The target is a bacterial Clan AA aspartic protease.

Target sequence: MFLKGHITEDLEPILNDLFILGKSGSKLPLHAILDTGFNGELALPMKLKSSSQLSPLGVKSFELANGQIVQQEIFLATLLIDKKRFPVEATLTHSTTALIGMELIRNRVSIFNLKTNKISVR

Starting minibinder: GKDFFEAFAEIYDPEELKRLLKSFADHIEELERMKEENDDPEFNEYMEARIERYKEIYAYLLEEYKKKR

Computed backbone of the complex, before any changes:
């Protein structure tokens, strides 16, 4: 089992017990949605940038729905999942909610069970 | 979508490419060490895929650096 979560009454697929590694070796809790509309690995809330252990990787270009191209910084970060360290690529978001995207769950089986309100990624 | 890490070579000067090459080399080394320190098959499979991706990016950036220095 890689990731576990639940679906809220507002149909938000929230991941349980997800943390990011902090600068002092601390673990910082993430309020994160498993978002099939996000093609990256992690979108990290801006408020956590200064406290997270991040290593710059460069700049990535994104095309918005209106055709505009924007550039975003990319970092190497570390997710803590079931006490294991998973290096991930992170972009920043202005939202207070983190996103876990399709690239992180590539080659895995993901189940959204709306009868039981459980999410699993194997 | 195309891999925009490969697009870095088009926007760089050689000193920026050199720093990026060192960054990827350092990250690959750290990931190899983390894999060696863990005997969990699922974790090792994840790390192998990421190391392979970063080695491919490194090789591409190195070729672009050689063309422009």
């Amino acid at each position: 089992m890689f990731l576990k979560g639940h679906i809220t009454e507002d149909l938000e697929p929230i991941l349980n017990d997800l943390f990011i590694l902090g600068k002092s070796g601390s673990k910082l809790p993430l309020h994160a949605i498993l978002d099939t509309g996000f093609n990256g690995e992690l979108a990290l809330p801006m408020k956590l940038k200064s406290s997270s252990q991040l290593s710059p990787l460069g700049v990535k270009s994104f095309e918005l729905a209106n055709g505009q191209i924007v550039q975003q910084e990319i970092f190497l970060a570390t997710l803590l999942i079931d006490k294991k360290r998973f290096p991930v690529e992170a972009t920043l978001t202005h939202s207070t909610t983190a996103l876990i995207g399709m690239e992180l769950i590539r080659n895995r089986v993901s189940i959204f069970n709306l009868k039981t309100n459980k999410i699993s990624v194997r | 979508g195309k891999d925009f890490f490969e697009a870095f070579a088009e926007i760089y000067d050689p000193e920026e490419l050199k720093r990026l090459l060192k960054s990827f080399a350092d990250h690959i080394e750290e990931l190899e060490r983390m894999k060696e320190e863990n005997d969990d098959p699922e974790f090792n499979e994840y790390m192998e895929a990421r190391i392979e991706r970063y080695k491919e990016i490194y090789a591409y950036l190195l070729e672009e650096y050689k063309k422009k220095r």

The structures here are computed, and every effect on binding is a prediction drawn from them, not a measurement.

## Mutant 1: R50->Y

Q: What does R50->Y do in the binder's second helix?

A: The mutant ranks lower than the starting design, which remains the baseline. R50 forms salt bridges with the target's E41 and E89, rests against its P87 and hydrogen-bonds to that proline's backbone. The mutant has no reliable bound model, but a neutral, bulky ring is probably a poor substitute for a positive charge beside these glutamates.

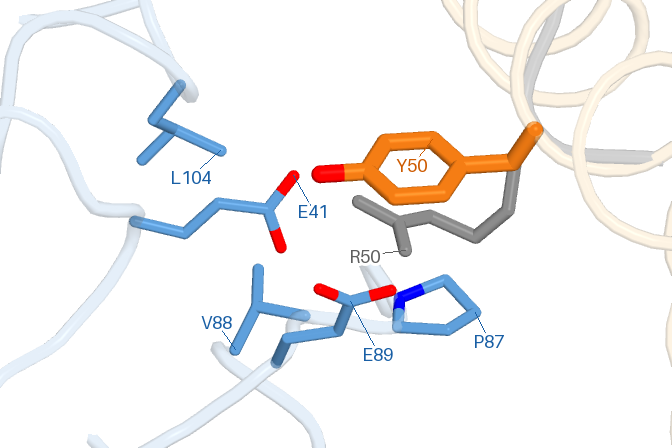
R50->Y overlaid on the baseline pose, with the old side chain in gray, the new one in orange and target E41, P87 and E89 in blue. Dashes in these pictures mark polar contacts in a single prediction; the discussion ignores those that don't recur across predictions.

## Mutant 2: Y54->H

Q: How does Y54->H fare, one turn further along the helix?

A: It is predicted to be deleterious. The binder's Y54 hydrogen-bonds to target E89, and with histidine the binding position becomes uncertain. The shorter side chain may be unable to reach as far as the tyrosine hydroxyl. Y54 stays.

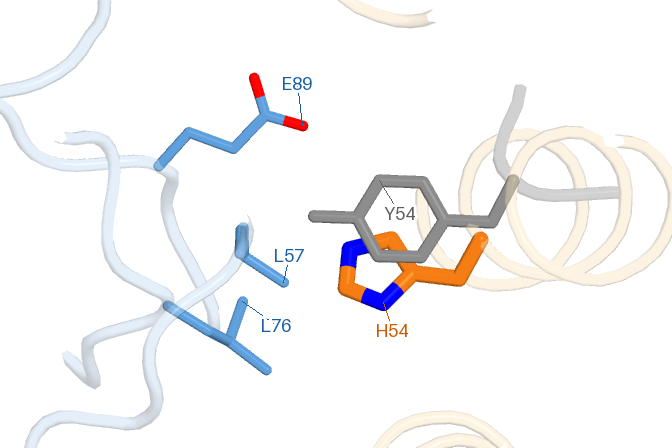
Y54->H beside target L57, L76 and E89.

## Mutant 3: F8->P

Q: What about F8->P in the binder's N-terminal loop?

A: The mutant ranks about level with the baseline and is not kept. F8 lies against target G58 and V59, whereas proline finds no lasting partner. The binder's F4 also loses its contact with target K60. These loop contacts seem to be worth little here, or else something offsets their loss.

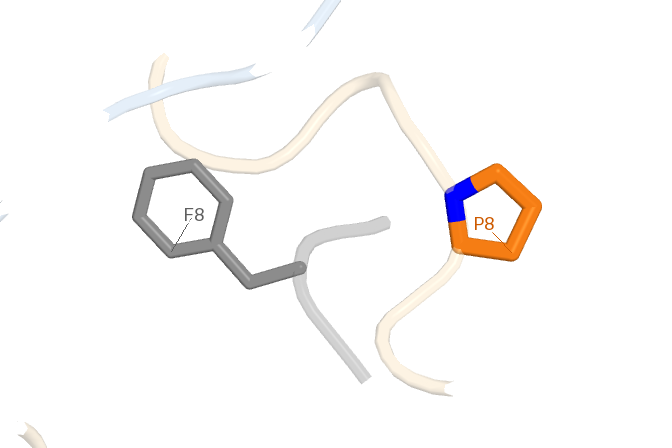
F8->P with the old binder overlaid on the new pose, and no target residue near enough to draw.

## Mutant 4: H27->M

Q: Does H27->M in the binder's first helix make a difference?

A: It is predicted to be neutral, so the baseline stands. Histidine touches target L76, and methionine extends that contact to S55 and L57. Elsewhere, binder Y46 gains a hydrogen bond to target E41 but leaves F86, and binder R50 loses its hold on target P87. The gains and losses may simply cancel.

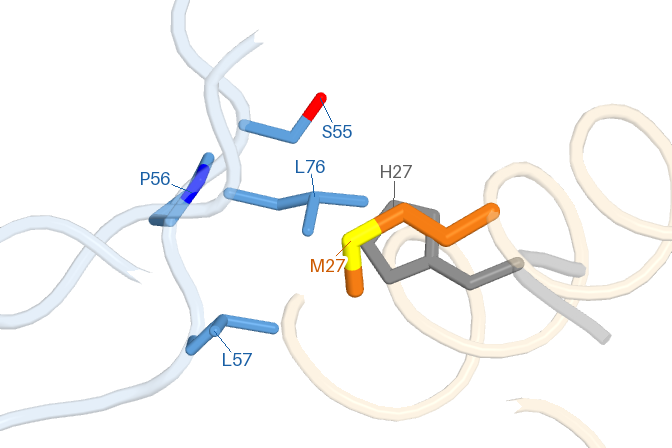
H27->M near target S55, P56, L57 and L76.

## Mutant 5: F4->N and Y54->M

Q: What happens when F4->N in the loop is paired with Y54->M in the second helix?

A: The pair scores below the baseline and is dropped. Beforehand, F4 leans on target K60 and Y54 hydrogen-bonds to target E89; afterward, the binder cannot be placed with confidence. Methionine has no hydroxyl to offer E89, which fits the result for histidine, although the loop change could also contribute.

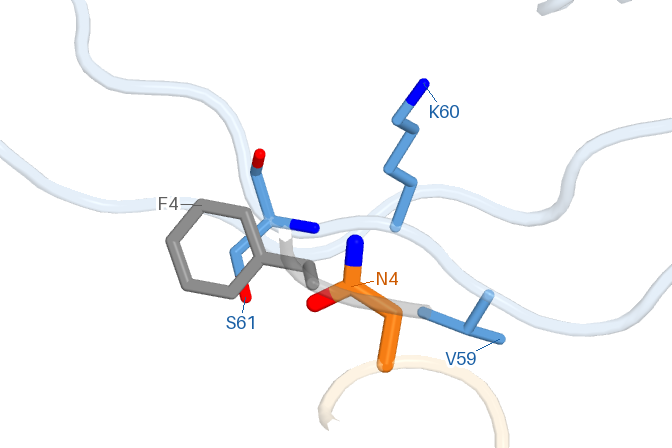
F4->N beside target V59, K60 and S61.

## Mutant 6: F24->Y and R50->K

Q: What comes of changing both helices, with F24->Y and R50->K?

A: Together they are expected to enhance affinity, and this mutant becomes the baseline. F24 only grazes target L57, while tyrosine settles against it and hydrogen-bonds to its backbone. K50 keeps the salt bridges to target E41 and E89 but gives up arginine's contacts with P87. The binder's F4 also comes away from target K60.

The new hydroxyl is a plausible source of the gain, though neither change is tested alone. Set beside R50->Y, the result suggests that positive charge is what counts at position 50.

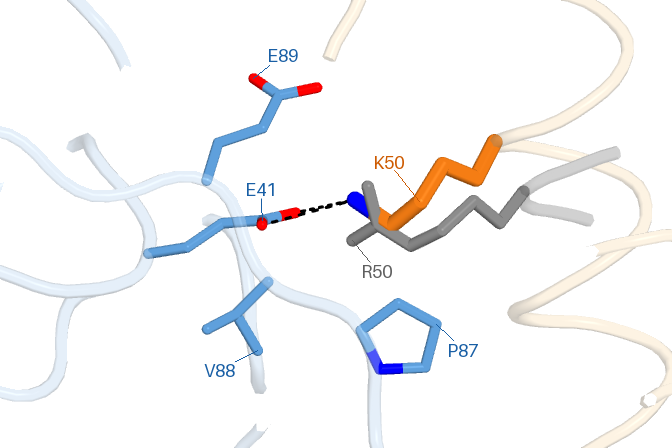
R50->K with target E41, P87, V88 and E89.

## Mutant 7: E45->Q

Q: What is the effect of removing a charge from the second helix with E45->Q?

A: The ranking hardly moves, and E45 stays. The glutamate only brushes target N107, and glutamine makes no consistent contact. A salt bridge between binder E42 and target R108 also disappears, which suggests that it contributes little.

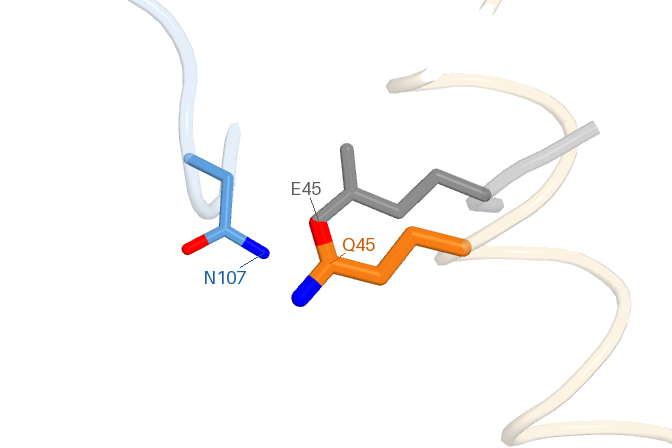
E45->Q next to target N107.

## Mutant 8: F4->G, D13->T and E42->W

Q: How do the loop changes F4->G and D13->T combine with E42->W in the second helix?

A: The mutant ranks higher, and all three changes enter the baseline. Position 42 trades its salt bridge with target R108 for packing against F2, F86 and R108. Tryptophan's broad ring suits such a site, since it can lie against both aromatic rings and the flat end of an arginine.

In the binder's loop, F4 has no stable contact by this point, and G4 merely skims target V59, K60 and S61. Position 13 has no regular partner before or after. W42 is therefore the likeliest contributor, but this mutant cannot separate the three.

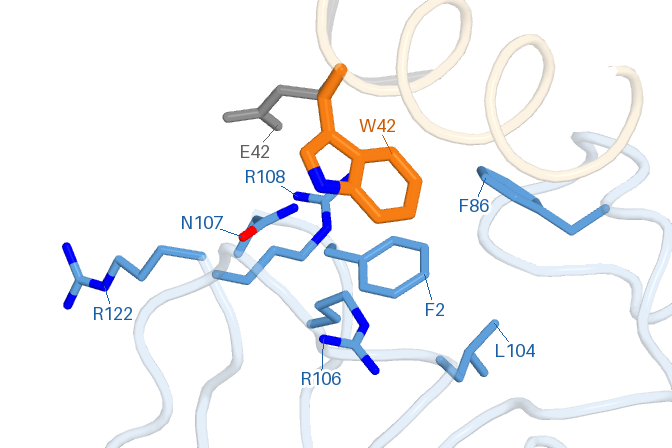
E42->W among target F2, F86, L104, R106 and R108.

## Mutant 9: F5->W, Y24->R and Y54->K

Q: Where do F5->W in the loop and Y24->R and Y54->K in the helices leave the design?

A: It ranks far worse, and none of the changes is kept. In the baseline, all three residues lie against target L57. F5 also touches target I74, while Y24 hydrogen-bonds to the L57 backbone and Y54 to target E89. The mutant gives no trustworthy pose. Surrounding a leucine with charged side chains in place of rings is probably costly, and the larger tryptophan may add to the trouble.

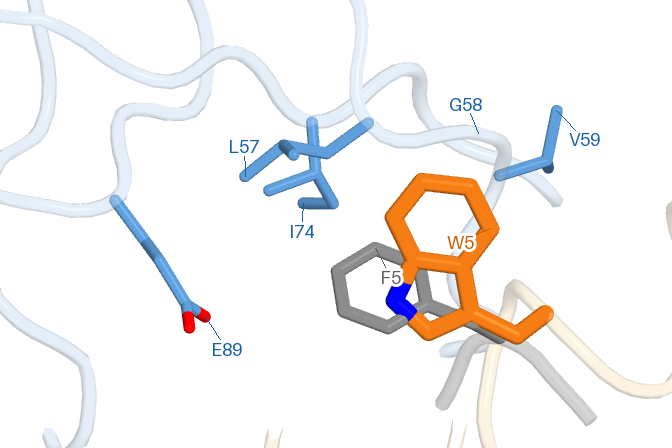
F5->W overlaid on the baseline pose, near target L57, G58, V59 and I74.

## Mutant 10: Y12->H, Y24->F and M47->F

Q: And Y12->H in the loop, together with Y24->F and M47->F in the helices?

A: This combination scores far below the baseline and is discarded. Binder Y12 and Y24 hydrogen-bond to the target backbone at V59 and L57, respectively, and M47 sits against target P87. The new contacts are unknown because the modeled complex is unreliable. Losing the tyrosine hydroxyls may loosen the grip on that target strand, and a rigid phenylalanine may crowd P87, but no single change can be blamed.

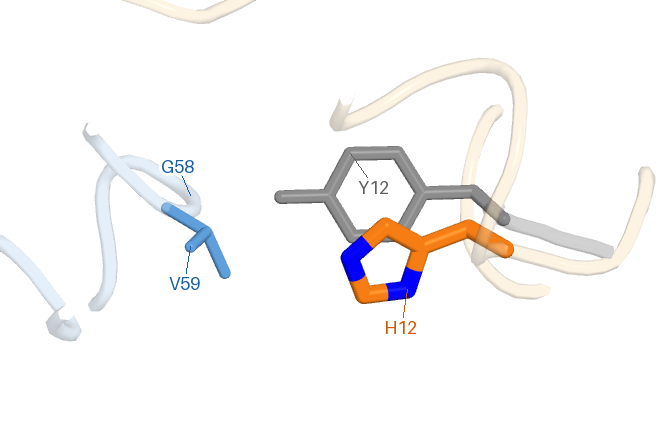
Y12->H overlaid on the baseline pose, beside target G58 and V59.

## Mutant 11: Y46->R

Q: What does swapping a ring for a charge, Y46->R, do in the second helix?

A: It is predicted to be beneficial and joins the baseline. Y46 hydrogen-bonds to target E41 and the P87 backbone, and touches L104. Arginine instead forms a salt bridge with E41 and a hydrogen bond to the target's E103 backbone. Pairing with the acidic E41 seems to outweigh what is lost, including the contacts of binder F5 with target I74 and binder M34 with target R85.

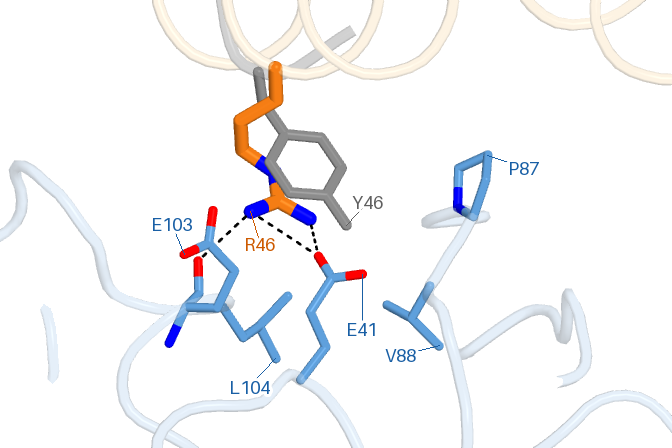
Y46->R with target E41, P87, E103 and L104.

## Mutant 12: W42->D

Q: How does the same helix respond to W42->D?

A: The change is expected to reduce affinity, so W42 stays. Tryptophan nestles against target F2, F86 and R108 and hydrogen-bonds to the R106 backbone, whereas aspartate scarcely reaches N107 and R108. Binder D3, M34 and R46 pick up contacts with target K60, R85 and P87, respectively, but apparently cannot compensate. As a lone change, this is more direct evidence that the site favors a large ring over a small acid, even with an arginine nearby.

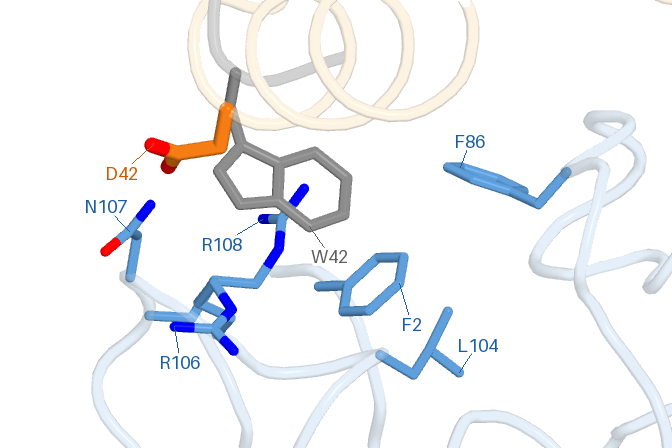
W42->D near target F2, F86, R106, N107 and R108.

## Mutant 13: K67->A

Q: What about K67->A, near the binder's C terminus?

A: It scores about the same as the baseline and is not adopted. Neither lysine nor alanine engages the target from this end of the second helix, which probably explains the result.

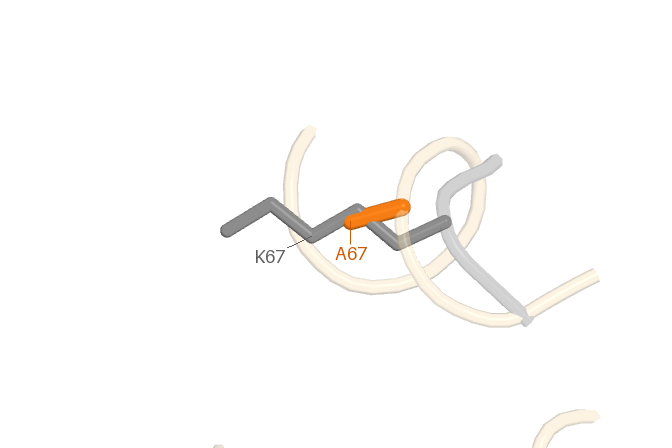
K67->A, with no target residue close enough to show.

## Mutant 14: D3->H

Q: How does D3->H fare at the other end of the binder?

A: The prediction is neutral, and D3 remains. The aspartate makes only glancing contact with target K60, and histidine has no steady partner, so there seems to be little to lose.

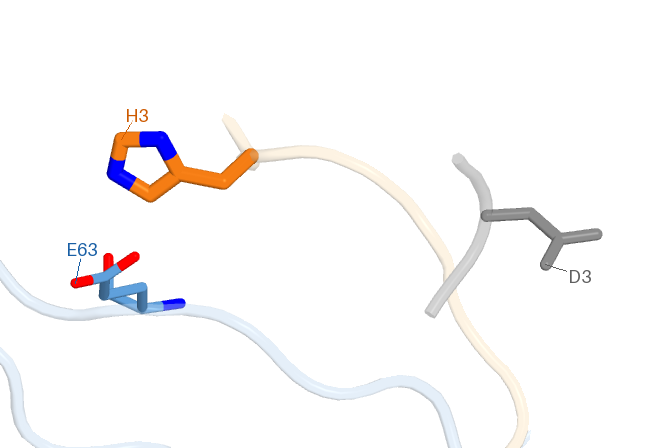
D3->H with the old binder overlaid on the new pose, and target E63 drawn.

## Mutant 15: F8->P

Q: What does F8->P do in the current baseline?

A: This time it ranks better and is carried forward. F8 now rests on target S61 and Q71, which proline only just reaches. The gains appear elsewhere: binder F5 meets target S61, binder I11 meets target V59, and binder R46 hydrogen-bonds to the target's P87 backbone.

Proline restricts the backbone and may favor a loop shape that positions its neighbors well. The same change is neutral in the starting design, so its value appears to depend on the rest of the sequence.

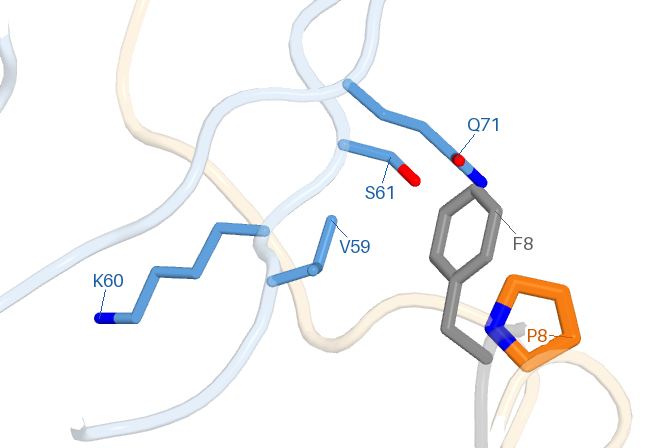
F8->P beside target V59, K60, S61 and Q71.

## Mutant 16: H27->V

Q: What happens with H27->V in the first helix?

A: The mutant ranks far higher and becomes the baseline. Histidine touches target S55 and L76 and hydrogen-bonds to S55, while valine keeps only the L76 contact. Binder S23, M34 and R46 gain packing against target P56, R85 and L104, respectively. Meanwhile, R46 loses its hydrogen bond to target P87, and binder K50 its salt bridge to target E89.

A compact nonpolar side chain may let the helix seat more closely. That would fit the lack of benefit from the longer methionine, although it is tested in an earlier baseline. The contacts alone do not explain so large a gain.

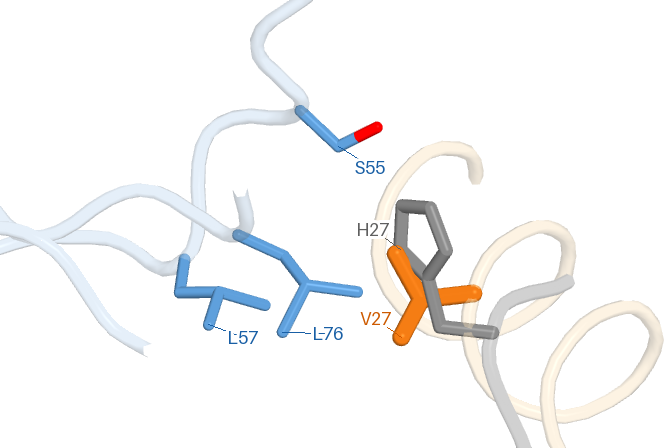
H27->V near target S55, L57 and L76.

## What this target wants

The best design overall is mutant 16, which ranks far above the start and carries F4->G, F8->P, D13->T, F24->Y, H27->V, E42->W, Y46->R and R50->K.

Final sequence: GKDGFEAPAEIYTPEELKRLLKSYADVIEELERMKEENDDPWFNERMEAKIERYKEIYAYLLEEYKKKR

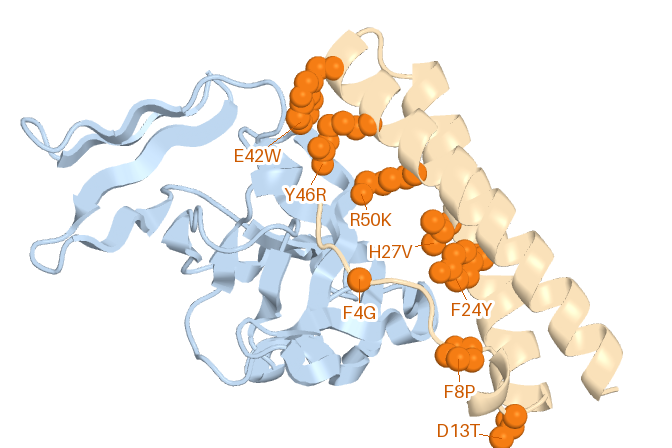
The final complex, with the target in pale blue, the binder in pale orange and the side chains that differ from the start as orange spheres.

The final interface is modeled with confidence. Along the target strand from P56 to S61, the predictions favor backbone hydrogen bonds supported by nonpolar packing. Binder F5 and A7 pair with this strand backbone to backbone, and Y12, S23 and Y24 also bond to it, while I11 and L20 pack alongside. Proline at binder position 8 is favored in the later sequence, as is a small nonpolar valine at 27, facing target L76.

Around target F86 and P87, the models favor hydrophobic cover from binder L31, M34, F43 and M47, with a large aromatic at 42 reaching target F2 and R108. The target's acidic residues call for positive or hydrogen-bonding partners: binder R46 and K50 for E41, and binder R53 and Y54 for E89.

The predictions argue against a small acid at binder position 42, a tyrosine in place of the charge at 50, and replacing Y54. They also favor keeping Y12 and Y24, though that evidence comes only from combined changes.